Q: An isoleucine on a helix near the target's C-terminus sits against a valine and two phenylalanines of a nanobody. What surrounds it? The target is a HEAT repeat domain-containing protein from Hyphomicrobiales.

Target sequence: MKQAGSAATQVELARRAHVTELFNRAAGQLGDGQLEVRLAAIYVLREIGRDFPDLADPVFELLQAHLRERRSRYEESEPPIDVRAIVETLRMRIAADEPSGEF

Starting nanobody: QVQLVESGGGVVQTGDSLMLSCTVSGHLGNIRVMGWFRQTPRKQREFVAAILAKIDLAIYGNSVKGRFTVSRDNAKNMVYLRMNSLKPEDTAVYFCAVMIRVPVDENVPVSKYYWGQGTQVTVSS

This is the structural model for those sequences.
């Protein structure tokens, strides 16, 4: 029985509640009309997926779905900067996860 | 238990093209990513290229963009890497990898990578 961990547990629960709030807000902001709002949302989601492993998959799925909607509409031009930021975020996730087994 | 077998490596000259293949077999769940990494003795593992399986979209590392093409055959669970305009700095062991989402606990989803043995590509000047 360890009540010293109760304060650390309360801090972690508060942090996770805040992160969940940030995730929901950023998800809504991905469709914002202003580019800088969309970019900020992408970077917030990138950090959430990096710092909170149980949110890594939800972030990946959200960005992948958004990328599919956006990228299919620009197939003959340079992708917009927010599309490129999404691709970079997915690439970083792919590159950071180590395959099972020895390298 | 997933098995990956790479093939197609070899010794080529600068400017040549080469195609690598990877056969994926075993207990294949929901594959999320199929791709290629590479490693030289002097550097850590480098991302080369991958396909996001759900949306069939290729993603490339900066050093290979425009020269390499990743593709797949879903019916055969194969992934390919076509390498054009090869340079000496492309010399590396190339590894096939897949990321599979484990469906055991939908409340706590887990992704797992599986890794091949690697195939050597050597590009001479």
């Amino acid at each position: 029985m360890k009540q010293a961990g109760s304060a650390a547990t309360q801090v972690e629960l508060a942090r996770r509640a805040h992160v969940t709030e940030l995730f929901n807000r950023a998800a809504g902001q991905l469709g914002d009309g202003q580019l800088e709002v969309r970019l900020a949302a992408i970077y917030v989601l990138r950090e959430i997926g990096r710092d909170f492993p149980d949110l890594a998959d939800p972030v990946f799925e959200l960005l992948q779905a958004h990328l599919r909607e956006r990228r299919s509409r620009y197939e003959e031009s340079e992708p917009p900067i927010d599309v490129r930021a999404i691709v970079e975020t997915l690439r970083m996730r792919i590159a950071a996860d180590e395959p099972s087994g020895e390298f | 238990q997933v098995q990956l077998v790479e093939s197609g490596g070899g010794v080529v000259q600068t400017g040549d093209s080469l195609m690598l293949s990877c056969t994926v077999s075993g207990h294949l769940g929901n594959i999320r990513v199929m791709g290629w990494f590479r490693q030289t003795p002097r550097k850590q593992r480098e991302f080369v290229a991958a396909i996001l399986a759900k949306i069939d979209l290729a993603i490339y590392g900066n050093s290979v963009k425009g020269r390499f093409t990743v593709s797949r055959d879903n019916a055969k669970n194969m992934v390919y890497l076509r390498m054009n305009s090869l340079k000496p700095e492309d010399t590396a062991v190339y590894f096939c990898a897949v990321m599979i989402r484990v469906p055991v606990d939908e409340n706590v989803p887990v992704s797992k990578y599986y890794w091949g043995q690697g195939t050597q590509v050597t590009v001479s000047s």

A: That is target I94, met by binder V33, F37 and F47, with numbering sequential along each chain rather than by an antibody scheme. The binder's CDR2 lays L52, I55, L57 and I59 across the target helices, while its R32 and K54 form salt bridges in the target's acidic D57/E61 patch. All structures and binding effects here are computed predictions, not experimental findings.

Q: The first step is M99Y, in the binder's CDR3. Does it raise binding?

A: It doesn't; predicted binding falls. Methionine only grazes target F60 and R93. Tyrosine packs and hydrogen-bonds with target D97, and binder N62 gains a hydrogen bond to target R91, but binder F37 and I59 lose their packing with target A95 and V87, respectively. The ring may unsettle the hydrophobic fit.

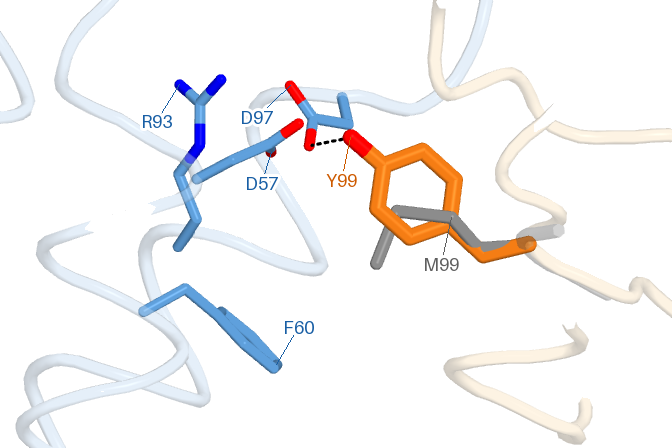
M99Y near target D57, F60, R93 and D97, with the old side chain gray, the new one orange and target residues blue. Dashes in these pictures mark polar contacts in a single prediction; only those that persist from model to model count as bonds in the text.

Q: How does Y113E, also in CDR3, stack up against the parent, meaning the best design so far?

A: Far behind it in predicted binding. Tyrosine hydrogen-bonds to the backbone of target I94, and its own backbone pairs with that of target S100. The variant cannot be placed reliably, perhaps because glutamate cannot donate the bond to I94 and brings negative charge near target D97 and E98.

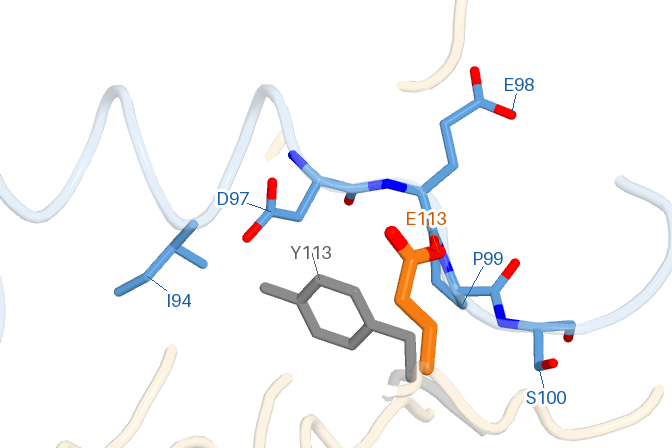
Y113E laid onto the parent's pose, with target I94, D97, E98 and S100.

Q: Any binding benefit from A50Y in CDR2?

A: None; it is a large predicted liability. Alanine lightly touches target I94, and with tyrosine no dependable binding arrangement emerges. There is probably too little room for a ring.

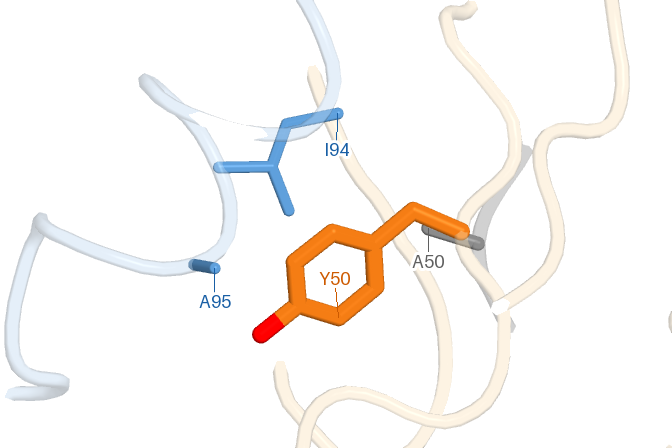
A50Y laid onto the parent's pose, with target I94 and A95.

Q: How should P109Y, in CDR3, rank against the parent?

A: Above it in predicted binding, so it becomes the parent. Proline skims target D57, whereas tyrosine rests against it. Binder I55 gains packing with target L67, and binder R101 with target E61. This added surface may outweigh two losses: binder L52's packing with target Q64 and binder S111's hydrogen bond to D57.

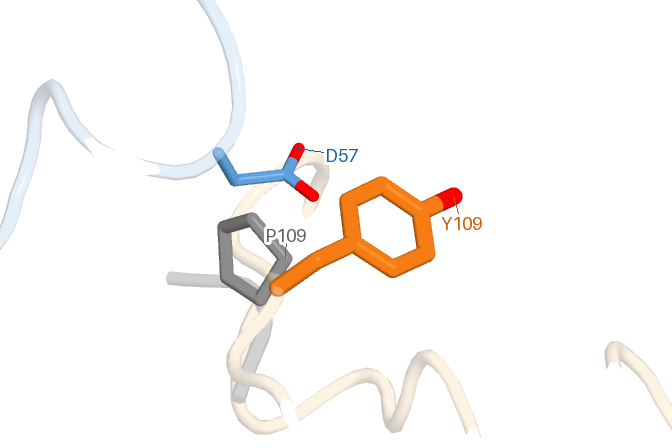
P109Y beside target D57.

Q: Should I prioritize Y114W when choosing binders to make?

A: No particular reason to; predicted binding is about unchanged, and the parent stays. This CDR3 tyrosine only brushes target G101, and tryptophan finds no lasting contact, so its larger ring seems to go unused.

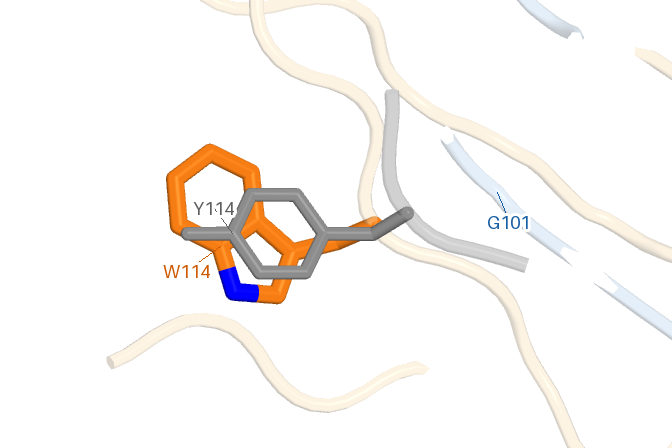
Y114W near target G101.

Q: Tell me whether L52R, in CDR2, raises binding.

A: It doesn't; it sharply lowers predicted binding. Leucine lies against target F60, while the arginine variant has no trustworthy placement. A long, charged side chain probably fits poorly among target F60, L90 and I94.

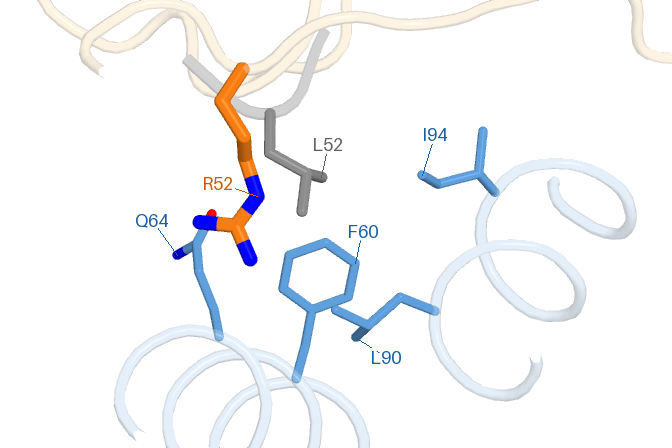
L52R laid onto the parent's pose, with target F60, Q64, L90 and I94.

Q: How does I59V, in the same loop, compare with the parent?

A: It falls behind in predicted binding. Isoleucine packs against target V87 and R91; valine, one carbon smaller, scarcely reaches target V87 and I94. Binder L52 gains packing with I94, apparently too little to compensate.

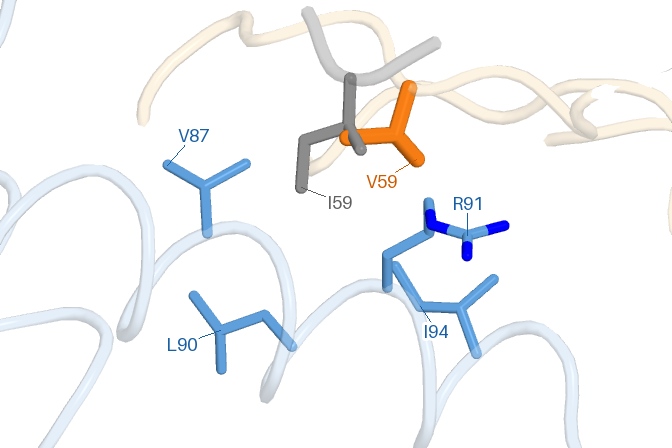
I59V among target V87, L90, R91 and I94.

Q: Is there any benefit from V110G in CDR3?

A: Yes, a predicted benefit, and it joins P109Y in the parent. Neither residue has a steady target contact. Binder L52 even loses its packing with target F60, and binder R101 a salt bridge to target E61, so the contacts don't explain the gain.

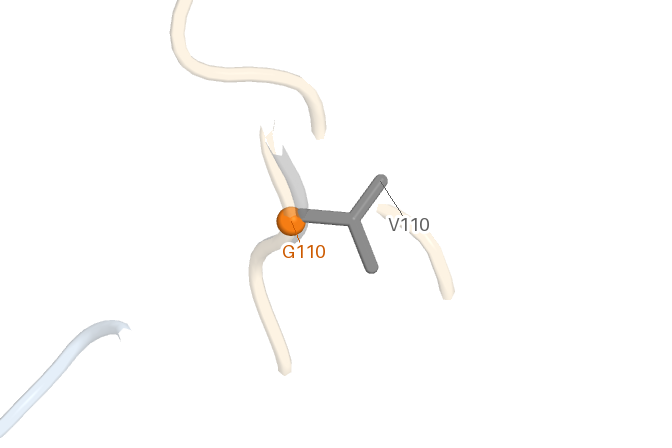
V110G, with no target residue close enough to draw.

Q: Where does Y113D rank against this parent?

A: Below it in modelled binding. Tyrosine here bonds to the backbone of target I94 and lies against target E98. Aspartate instead sits against target D97, putting two negative charges together. Repulsion and the missing hydrogen bond are plausible causes, as with glutamate.

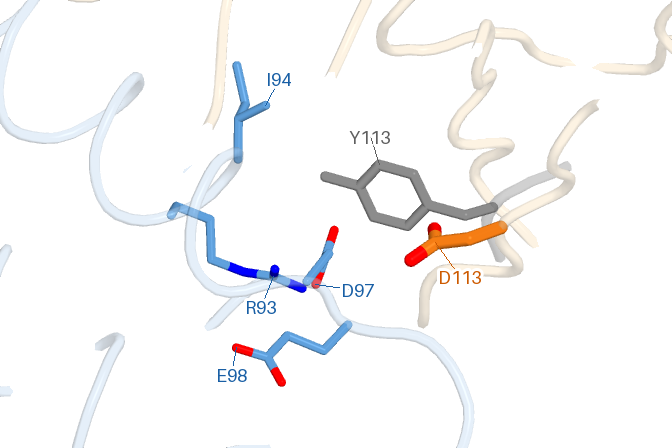
Y113D with target R93, I94, D97 and E98.

Q: Should I prioritize I59E?

A: No, deprioritize it; predicted binding falls steeply. Glutamate keeps isoleucine's packing with target V87 but not R91, and forms no salt bridge with that arginine. Binder D56 also loses its backbone hydrogen bond to target R71, and binder M99 its packing with target I94. The position seems to need nonpolar bulk despite the positive charge nearby.

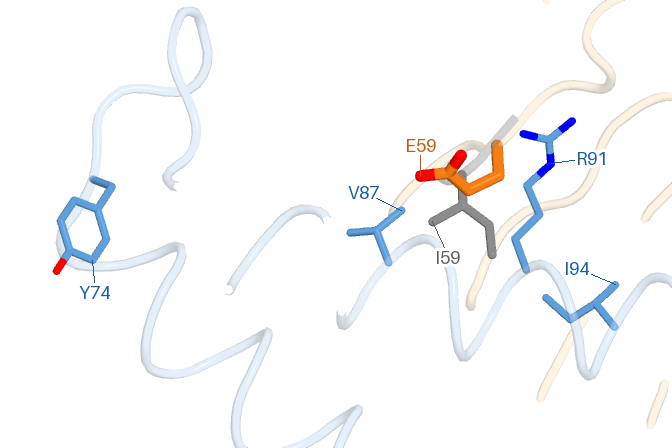
I59E with target Y74, V87, R91 and I94.

Q: Does R32Q, in CDR1, raise binding?

A: It doesn't; predicted binding is about flat, and the parent keeps arginine. Salt bridges to target D57 and E61 and packing with F60 dwindle to light touches, and binder M99, R101 and Y109 lose packing too. However, binder V33 gains packing with target F60, and binder Y60 and K65 gain hydrogen bonds to target Y74, which may offset the losses.

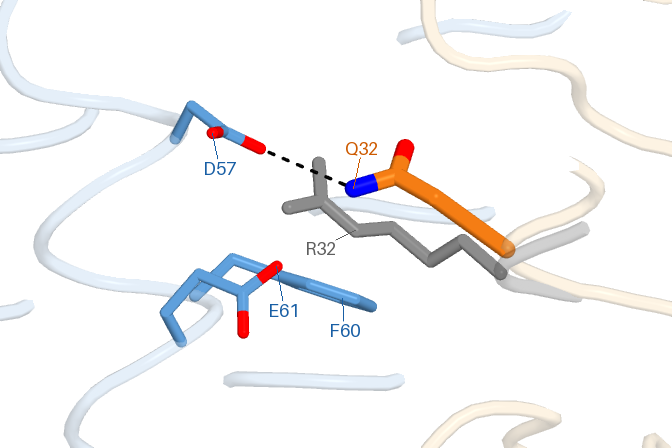
R32Q facing target D57, F60 and E61.

Q: How does D56W, in CDR2, stack up?

A: Far behind the parent in computed binding. The backbone of binder D56 hydrogen-bonds to target R71, which tryptophan merely grazes, although binder L52 regains packing with target F60. Since the lost bond comes from the backbone, the substitution may change the loop's shape.

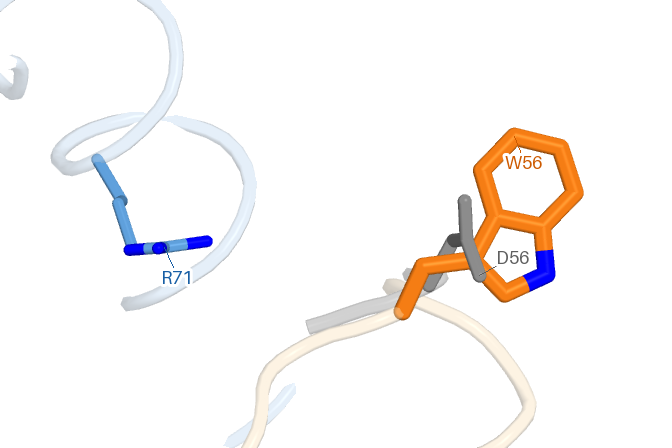
D56W beside target R71.

Q: Any binding benefit from L52N?

A: None; it is a severe predicted liability. In this parent, leucine makes only glancing contact with target F60, Q64, L67, L90 and I94, yet the asparagine variant cannot be positioned with confidence. Together with L52R, this suggests that the mostly oily surroundings disfavor polar side chains.

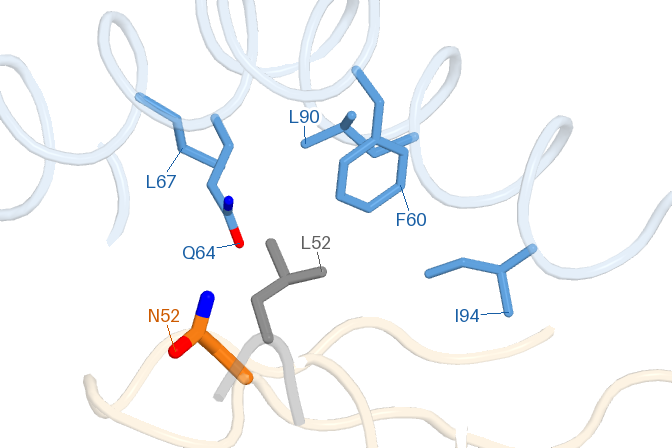
L52N laid onto the parent's pose, with target F60, Q64, L67, L90 and I94.

Q: How should R101L, in CDR3, be ranked?

A: Below the parent in predicted binding. Arginine forms a salt bridge with target D57 and packs against E61. Leucine hardly reaches D57, and binder M99 loses its packing with target I94. A long, positive side chain likely suits this acidic patch better.

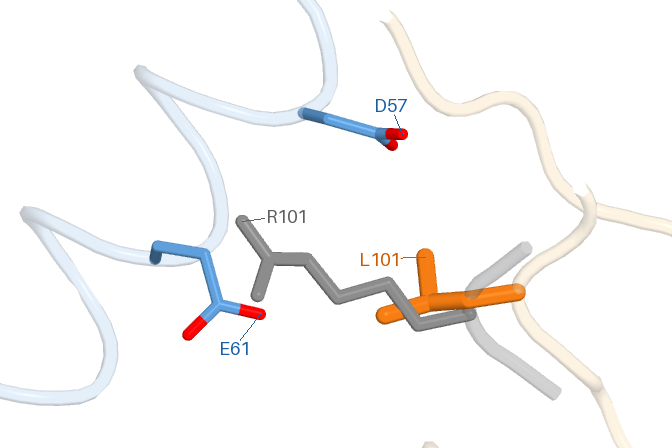
R101L near target D57 and E61.

Q: Should I prioritize I59V now that the parent carries V110G?

A: No; expected binding falls, this time by a wide margin. Packing with target V87 and R91 again gives way to faint contact with V87 and I94, and binder W115 loses its packing with target P99. Valine appears too short in either background.

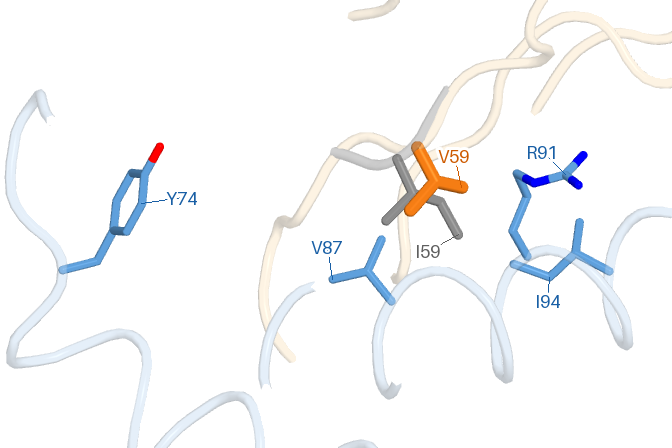
I59V with target Y74, V87, R91 and I94.

Q: Say whether Y113K raises binding.

A: It does in the prediction, and it is carried forward. Lysine keeps the hydrogen bond to the backbone of target I94 and the packing with E98, and adds a bond to the backbone of target A96. Binder Y60 and K65 gain hydrogen bonds to target Y74, with K65 also packing there, while binder W115 loses its packing with target P99. A positive hydrogen-bond donor plausibly suits this helix end and the acidic residues after it, which also fits the results for glutamate and aspartate.

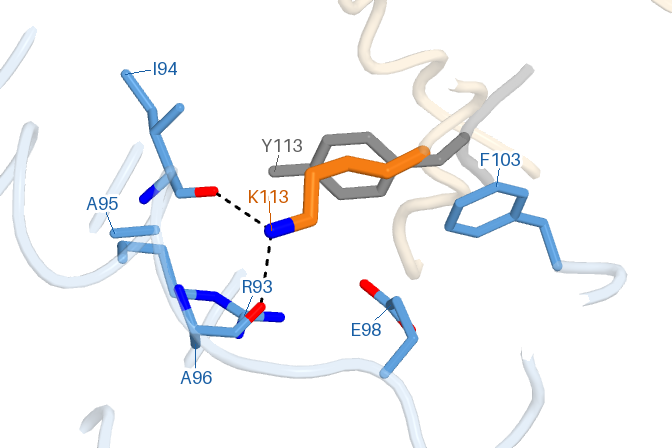
Y113K with target R93, I94, A95, A96 and E98.

Q: Which design is best overall?

A: The one carrying P109Y, V110G and Y113K. It is predicted to bind far better than the start, and its interface is modelled with confidence.

Final sequence: QVQLVESGGGVVQTGDSLMLSCTVSGHLGNIRVMGWFRQTPRKQREFVAAILAKIDLAIYGNSVKGRFTVSRDNAKNMVYLRMNSLKPEDTAVYFCAVMIRVPVDENVYGSKKYWGQGTQVTVSS

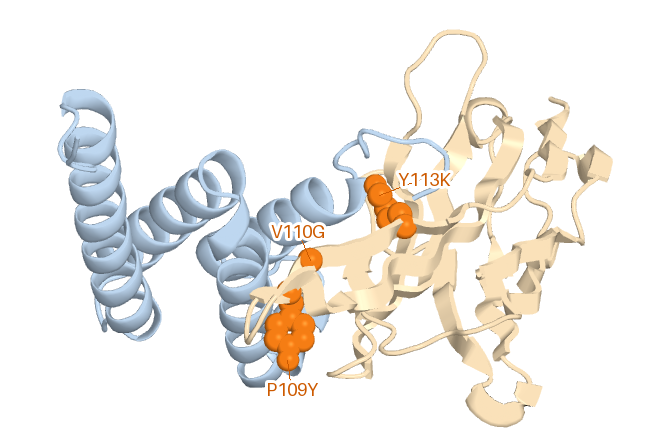
The whole final complex, with the target pale blue, the binder pale orange and side chains that differ from the start as orange spheres.

Q: What does this target want from a binder?

A: The predictions favor a hydrophobic center, with binder V33, F37, F47 and M99 around target I94, and binder I55 and L57 along the helix bearing target Q64 to R71. In CDR2 they prefer small alanine at 50, nonpolar leucine at 52, aspartate over tryptophan at 56, and isoleucine's full reach at 59.

Around that center, they favor positive charges and hydrogen-bond donors. Binder R32, K54, R101 and Y109 cover the target's D57/E61 patch, though glutamine does about as well at 32. Binder Y60 and K65 hold target Y74, and lysine at 113 engages the target backbone at I94 and A96. Glycine is preferred to valine at binder 110, for no reason the contacts reveal.

The substitutions to avoid, on these predictions, are acids at binder 59 or 113, polar or charged residues at 52, valine at 59, leucine at 101, and bulky rings at 50, 56 or 99.